# Antibody Fv variants against a UPF0033 domain-containing protein

The target is a bacterial UPF0033 domain-containing protein.

Target sequence: MTQGPKVVNPDKHIDCIGLFCPMPIVKTREAMREMVLGQVLEMLSDDPGSDPDMRVWAERSGNELLEVSRARAIYRFLVRKTR

Starting Fv, numbered sequentially along each chain: VH: EVQLVESGGGLVQPGGSLRLSCAASGFDLSTSFMNWVRQAPGKGLEWVGEILDRAGKYTTHYAESVKGRFTISRDDSKNSLYLQMNSLKTEDTAVYYCARELVIIITPDGQTEQKAPWGQGTTVTVSS VL: DIVMTQTPLSLSVTPGQPASISCKSSQSLLGYNGINRLNWVLQKPGQSPQRLIYEASNRFSGVPDRFSGSGSGTDFTLKISRVEAEDVGVYYCMQDLRETTFGQGTKLEIK

Structure prediction before any mutation:
């Protein structure tokens, strides 16, 4: 068990900075199609609407939202593909 | 636990060079804005420079007082931040801190956590 | 650079009495998402700085509720409702909307 960084390299990264609702969710669904179960997606967004949208999407899709964080205006989402 | 530990301070002559290190644990440096801040003896806090996160393409910015002399870099394999200080002047004498800019983490149950550690500082003395 | 101006620079308070520190910025600190990027930091004697308030009005975990922050845009205030002996030190406002800048500091002492 490591005490280093909790967030390791995600398997896929998508940059949604500059995009607004619903595009970050659309891009997330597209990226997930290319992933296998257990892989982790990192999505970056500067649209604050992405926070509630990603939570709803993760719940309805059955995928696991591992982390939501914000630094300045940038939201970072880590999602594990579980379905 | 999120922690920052600075090292590499010491005594150096004017015109000399020194490299400070900031070892991060509990988070990945590439996902945070990081700052160097210094405090001269008996003085207030002074921002030295920053390195942005991956989304900001690790862009660096510096205070005018150090621009051209100081360089911030990082080493992902050691999760460490560095401050290379060249052409040191006596007015660079200070305690140097690394600090993580505020990150708000929203847990699955809707609670928020704030991650914004400061290091303990490392002392740089520039004297003849 | 965003200039941060604190008043007063020194404050002497009787224990149990309130204290108030003003911070004014040369530019609005209201970010794109509607959040003020203003922070308060305390440096106790002989210690490294510690964070008190983020986003103008939110307390960091472990900060007593006698500390409160308020304000928006360019005018911000830190209040201590009842000053205690352990509150002595230098208080700085700092902005992180852009490259971080600090106020000059306000030294709080007990009468």
């Amino acid at each position: 068990m490591t005490q280093g960084p909790k967030v390791v390299n995600p398997d896929k990264h998508i940059d949604c900075i500059g995009l607004f609702c619903p595009m970050p969710i659309v891009k997330t669904r597209e990226a997930m199609r290319e992933m296998v179960l257990g892989q982790v997606l990192e999505m970056l967004s500067d649209d604050p609407g992405s926070d509630p949208d990603m939570r709803v999407w993760a719940e309805r899709s059955g995928n696991e939202l591992l982390e939501v964080s914000r630094a300045r205006a940038i939201y970072r989402f880590l999602v594990r593909k579980t379905r | 636990e999120v922690q920052l530990v600075e090292s590499g301070g010491g005594l150096v002559q004017p015109g000399g060079s020194l490299r400070l290190s900031c070892a991060a644990s509990g988070f990945d440096l590439s996902t945070s804005f990081m700052n160097w801040v210094r405090q001269a003896p008996g003085k207030g806090l002074e921002w030295v420079g920053e390195i942005l996160d991956r989304a900001g393409k690790y862009t660096t910015h510096y205070a005018e007082s150090v621009k051209g002399r100081f360089t911030i870099s990082r080493d992902d394999s050691k999760n460490s931040l560095y401050l290379q200080m060249n052409s040191l002047k006596t007015e660079d004498t200070a305690v140097y801190y690394c600090a993580r800019e505020l990150v708000i983490i929203i847990t699955p149950d809707g609670q928020t956590e704030q991650k914004a550690p400061w290091g303990q500082g490392t002392t740089v003395t520039v004297s003849s | 650079d965003i200039v941060m101006t604190q008043t007063p620079l020194s404050l002497s308070v009787t224990p149990g009495q309130p204290a108030s520190i003003s911070c004014k910025s040369s530019q609005s600190l209201l970010g794109y998402n509607g959040i003020n990027r203003l922070n308060w930091v305390l440096q106790k004697p002989g210690q490294s700085p510690q964070r008190l308030i983020y986003e103008a009005s939110n307390r960091f975990s472990g900060v007593p509720d006698r500390f409160s922050g308020s304000g928006s845009g360019t005018d911000f205030t830190l209040k201590i409702s009842r000053v205690e002996a352990e509150d002595v030190g230098v208080y700085y406002c700092m902005q992180d909307l852009r490259e971080t800048t600090f106020g000059q500091g306000t030294k709080l002492e007990i009468k």

Every structure and effect described here comes from computational prediction rather than measurement.

## Round 1: R to Y at VL position 37

Is this CDR-L1 mutation likely to reinforce the interaction with the target?

Prediction: Yes, likely reinforced. VL R37 rests against target R72, placing its positive charge near both R70 and R72. Tyrosine keeps the packing, removes the likely repulsion and hydrogen-bonds to the R72 backbone. Packing also appears between VL N33 and target P48, and VH I104 and VL I35 both meet target R70. This variant becomes the reference, the design on which further mutations are made and judged.

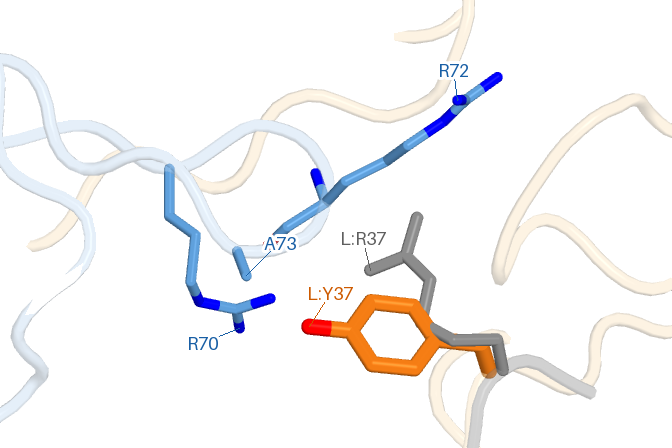
R to Y at VL position 37, with the old side chain gray, the new one orange and target R70, R72 and A73 blue. Here and below, any dashes link polar atoms that lie close in one sampled model; the discussion ignores those that don't recur across predictions.

## Round 2: Y to N at VL position 37

True or false: asparagine here would boost predicted affinity.

Prediction: False; computed affinity goes down. Asparagine loses both the packing and the hydrogen bond with target R72, probably because it is too short. Being uncharged is apparently not enough, and tyrosine stays.

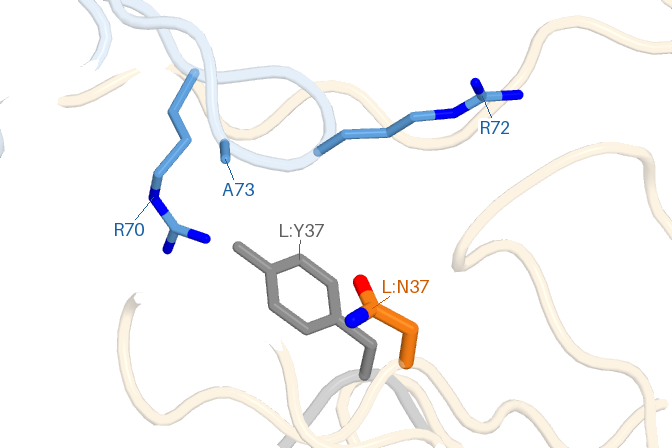
Y to N at VL position 37, with target R70, R72 and A73.

## Round 3: R to N at VL position 98

Does this CDR-L3 mutation do anything to binding at all?

Prediction: Not really, it is modelled as neutral. VL R98 only grazes target R72. Asparagine gains a backbone hydrogen bond to that residue without evident benefit, so the reference is unchanged.

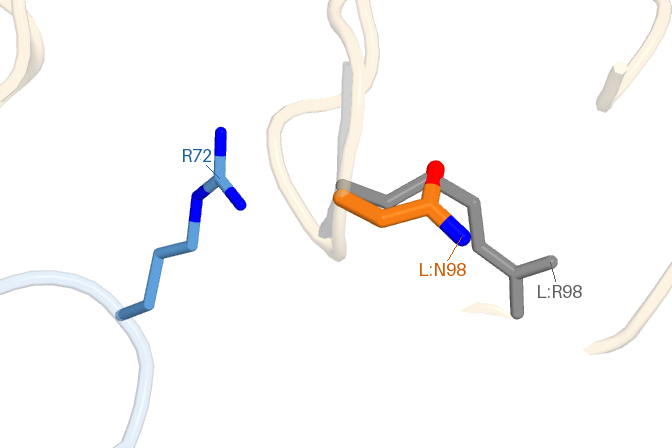
R to N at VL position 98, with target R72.

## Round 4: I to P at VH position 106

Is proline at this CDR-H3 site likely to reinforce the interaction?

Prediction: No, likely undermined. VH I106 lies against target V68, and their backbones share a hydrogen bond. Proline keeps the packing but, lacking an amide hydrogen, loses the bond, while VL I35 parts from target R70. These losses seem to outweigh a new backbone bond to target R55 and contact between VH F33 and target A71. Proline is not kept.

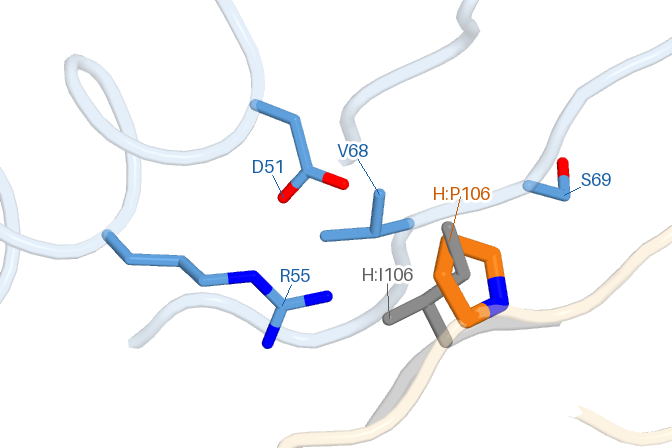
I to P at VH position 106, with target D51, R55, V68 and S69.

## Round 5: N to W at VL position 33

True or false: this CDR-L1 mutation would raise modelled affinity.

Prediction: False; predicted affinity falls. VL N33 sits against target P48. Tryptophan covers both D47 and P48 and bonds to the D46 backbone, but VL Y37 loses its hydrogen bond to target R72. The bulky ring may shift the loop. The reference keeps asparagine.

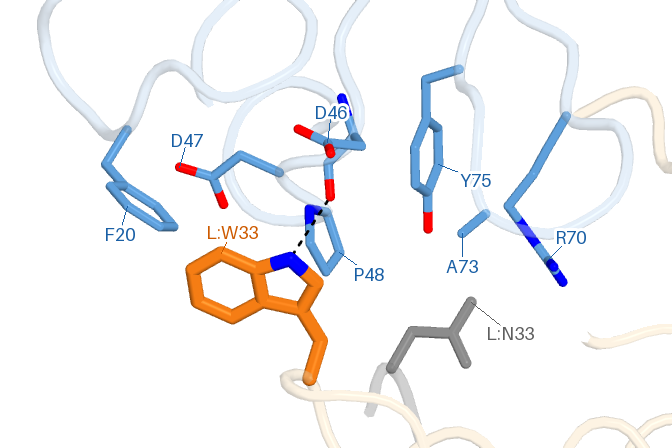
N to W at VL position 33, with target residues including D46, D47 and P48.

## Round 6: D to W at VL position 96

Does tryptophan at this CDR-L3 site affect binding at all?

Prediction: Not really, computed binding is about the same. The aspartate hardly reaches target R72, whereas tryptophan lies against it and adds a backbone hydrogen bond. The contacts do not explain why this brings no gain, and the mutation is set aside.

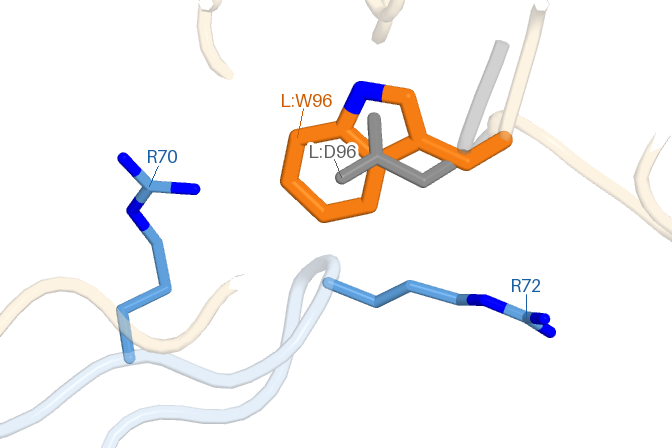
D to W at VL position 96, with target R70 and R72.

## Round 7: I to L at VH position 106

Is the interaction likely to be reinforced by leucine at this CDR-H3 site?

Prediction: Yes, likely reinforced, and by a wide margin. Leucine preserves isoleucine's backbone pairing and packing with target V68, reaches R70 and Y75, and adds a backbone hydrogen bond to R55. Branching farther from the backbone probably improves the fit. Proline also bonds to R55, so that bond alone is an unlikely explanation. This variant becomes the reference.

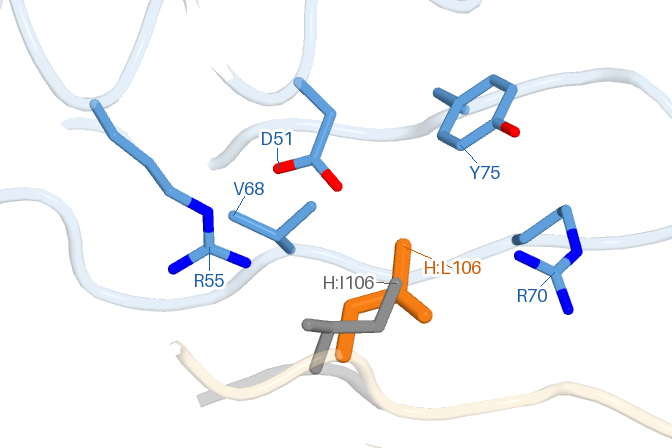
I to L at VH position 106, with target D51, R55, V68, R70 and Y75.

## Round 8: L to F at VH position 29

True or false: this CDR-H1 mutation would increase expected affinity.

Prediction: False; modelled affinity drops. Neither residue has a lasting contact with the target, so the effect is presumably indirect, perhaps through loop shape. VH F33 moves from target R72 to I74, and VH I104 stops packing against target R70. Leucine stays.

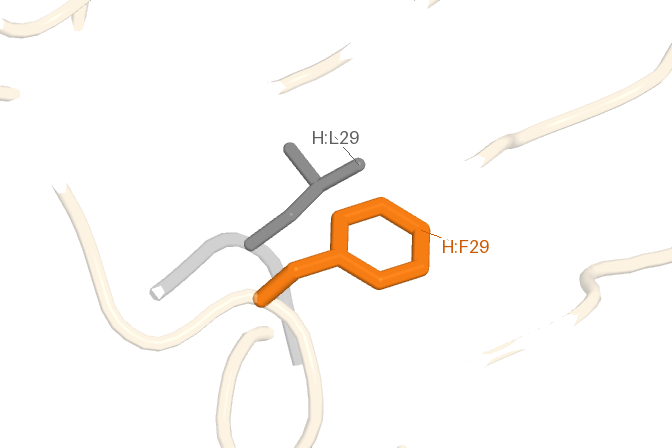
L to F at VH position 29, with no target residue near enough to draw.

## Round 9: P to D at VH position 108

Does this CDR-H3 mutation make any difference to binding?

Prediction: Not really, the expected effect is neutral. Proline only brushes target R55, while aspartate forms a salt bridge with it. The cost of stripping water from the charges may cancel their attraction. The reference stands.

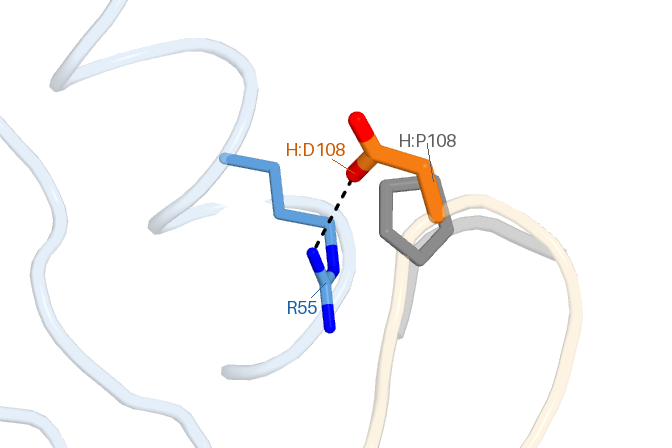
P to D at VH position 108, with target R55.

## Round 10: L to R at VH position 106

Is arginine at this CDR-H3 site likely to reinforce the interaction?

Prediction: No, it is likely to undermine it. Arginine retains the contacts with target V68 and forms a salt bridge with D51, but gives up leucine's packing against R70 and Y75. It also loses the bond to target R55 and brings a like charge close to it, while VH I104 loses its packing. Poorer fit and repulsion may both contribute, and leucine remains.

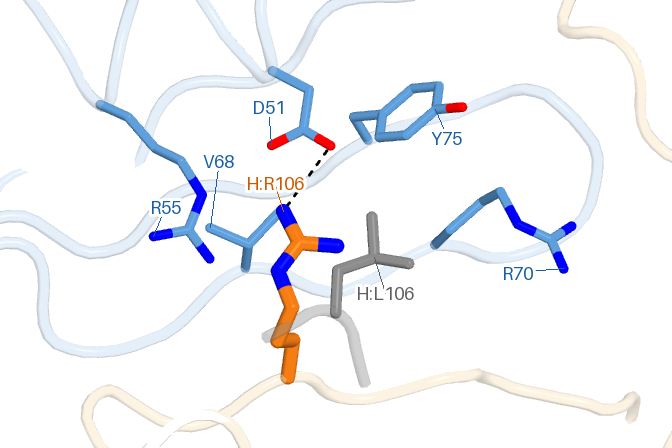
L to R at VH position 106, with target D51, R55, V68, R70 and Y75.

## Round 11: E to Q at VH position 50

True or false: this CDR-H2 mutation would boost computed affinity.

Prediction: False; affinity is expected to decline. VH E50 forms a salt bridge with target R72, which glutamine scarcely contacts. VH I104 also loses its packing against target R70. Because glutamate and glutamine are similar in size, the charge is probably what matters. Glutamate stays.

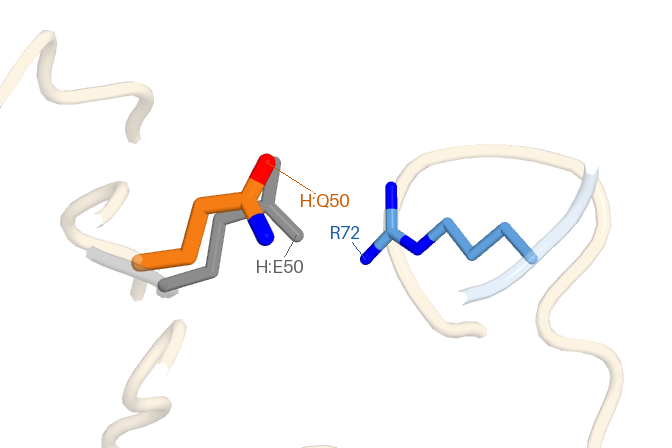
E to Q at VH position 50, with target R72.

## Round 12: V to Y at VH position 103

Does this CDR-H3 mutation do anything to binding?

Prediction: Not really, modelled binding stays level. Valine skims target S69, R70 and A71. Tyrosine rests on S69 and hydrogen-bonds to E67, S69 and R76, while VH P108 settles against target R55. The new bonds may merely replace bonds to water. The reference keeps valine.

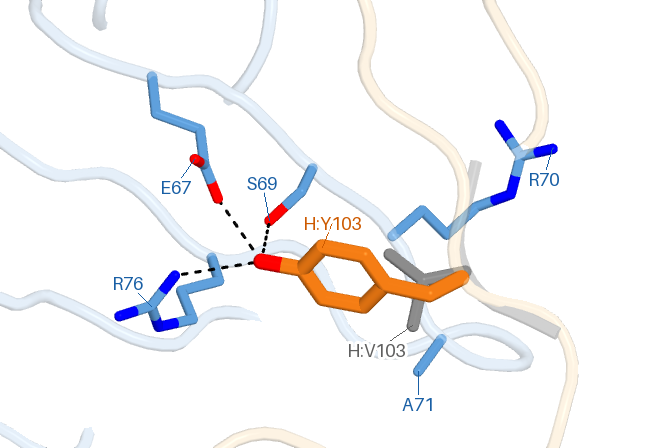
V to Y at VH position 103, with target E67, S69, R70, A71 and R76.

## Round 13: I to N at VH position 104

Is this CDR-H3 mutation likely to reinforce the interaction?

Prediction: No, likely undermined, and severely. Both residues pair with the backbone of target R70, but only isoleucine also packs against that residue. The backbone bond appears to need support from a side-chain contact. Isoleucine stays.

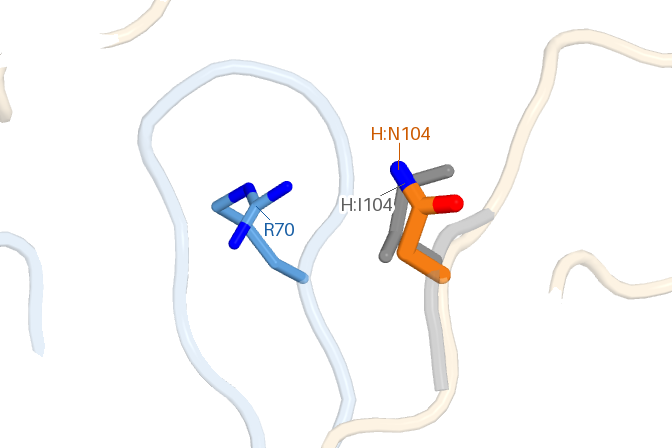
I to N at VH position 104, with target R70.

## Round 14: I to E at VH position 104

True or false: glutamate at the same site would raise predicted affinity.

Prediction: False; computed affinity stays about level. Glutamate keeps the backbone pairing with target R70 and trades packing for a salt bridge. VH P108 also gains contact with target R55, and VL Y32 with target P48. The comparison with asparagine suggests that charge attraction can stand in for the lost packing. The reference is unchanged.

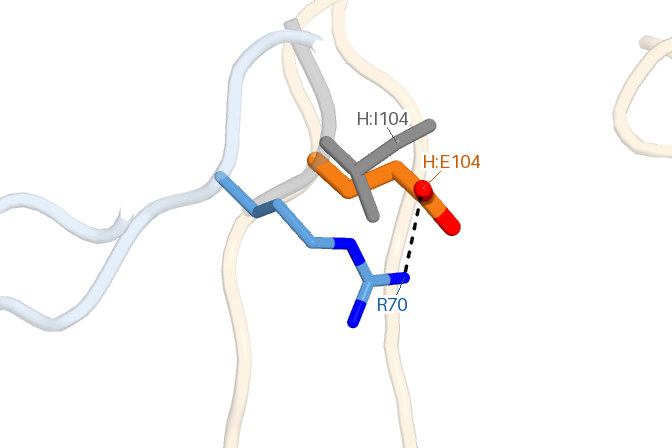
I to E at VH position 104, with target R70.

## Round 15: N to V at VL position 33

Does valine at this CDR-L1 site affect binding at all?

Prediction: Yes, it greatly weakens predicted binding. In the current reference, VL N33 touches target P48 and hydrogen-bonds to Y75. Valine keeps only the P48 contact.

The changes spread to VH, where I104 loses its packing, L106 loses its bond to target R55, and F33 shifts from target R72 to I74. VH R54 meets target H13, and VH D53 nears the like charge of target E42. The asparagine's bond may help orient the whole Fv, and asparagine is retained.

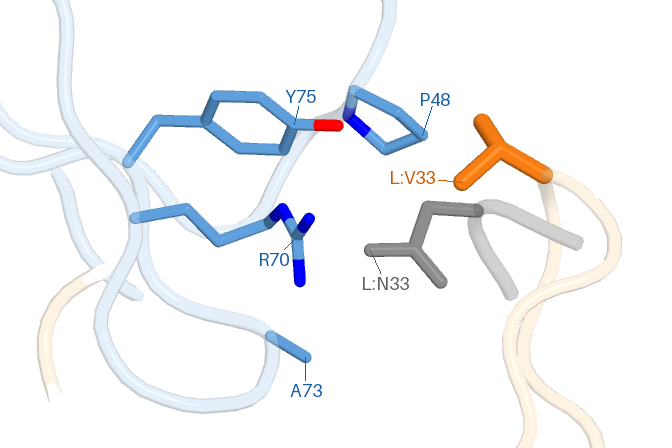
N to V at VL position 33, with target P48, R70, A73 and Y75.

## Round 16: F to W at VH position 33

Is this CDR-H1 mutation likely to reinforce the interaction?

Prediction: Yes, likely reinforced. Phenylalanine lies against target R72 alone, while tryptophan spans A71, R72 and I74. The larger ring probably covers this turn more fully, and the variant becomes the reference.

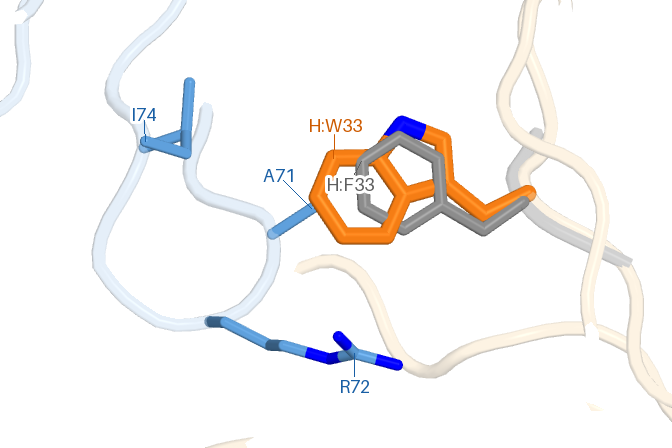
F to W at VH position 33, with target A71, R72 and I74.

## The resulting design and what the target favors

The best design overall comes from round 16: VH: EVQLVESGGGLVQPGGSLRLSCAASGFDLSTSWMNWVRQAPGKGLEWVGEILDRAGKYTTHYAESVKGRFTISRDDSKNSLYLQMNSLKTEDTAVYYCARELVIILTPDGQTEQKAPWGQGTTVTVSS VL: DIVMTQTPLSLSVTPGQPASISCKSSQSLLGYNGINYLNWVLQKPGQSPQRLIYEASNRFSGVPDRFSGSGSGTDFTLKISRVEAEDVGVYYCMQDLRETTFGQGTKLEIK

It carries R to Y at VL position 37, I to L at VH position 106 and F to W at VH position 33. It is predicted to bind far better than the start, with a confidently modelled interface.

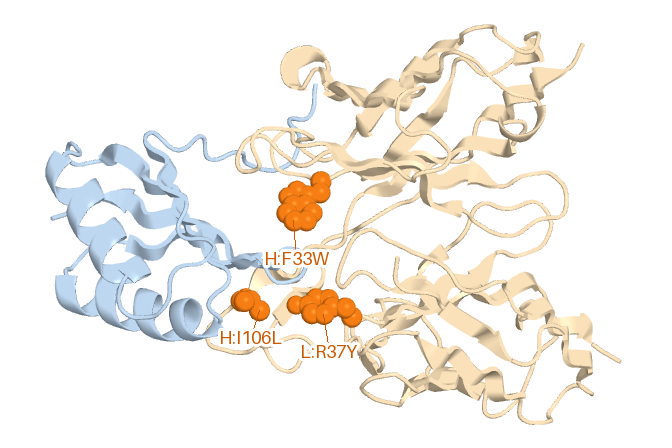
The final complex, with the target pale blue, the binder pale orange and side chains that differ from the start as orange spheres.

The predictions favor a binder built around target R70 and R72. R72 takes salt bridges from VH E50 and E101 and aromatic packing from VH W33 and VL Y37. R70 pairs with VL E55 and lies against VL I35 and VH I104, where glutamate serves about as well as isoleucine.

They also favor backbone pairing of VH positions 104 and 106 with target R70 and V68, leucine at VH 106 to reach target Y75, and a small polar asparagine at VL 33 beside target P48 and Y75.

They disfavor arginine or asparagine at VL 37, proline or arginine at VH 106, asparagine at VH 104, valine or tryptophan at VL 33, phenylalanine at VH 29 and loss of the charge at VH 50. Extra contacts from VL 96, VL 98, VH 103 and VH 108 bring no clear predicted gain.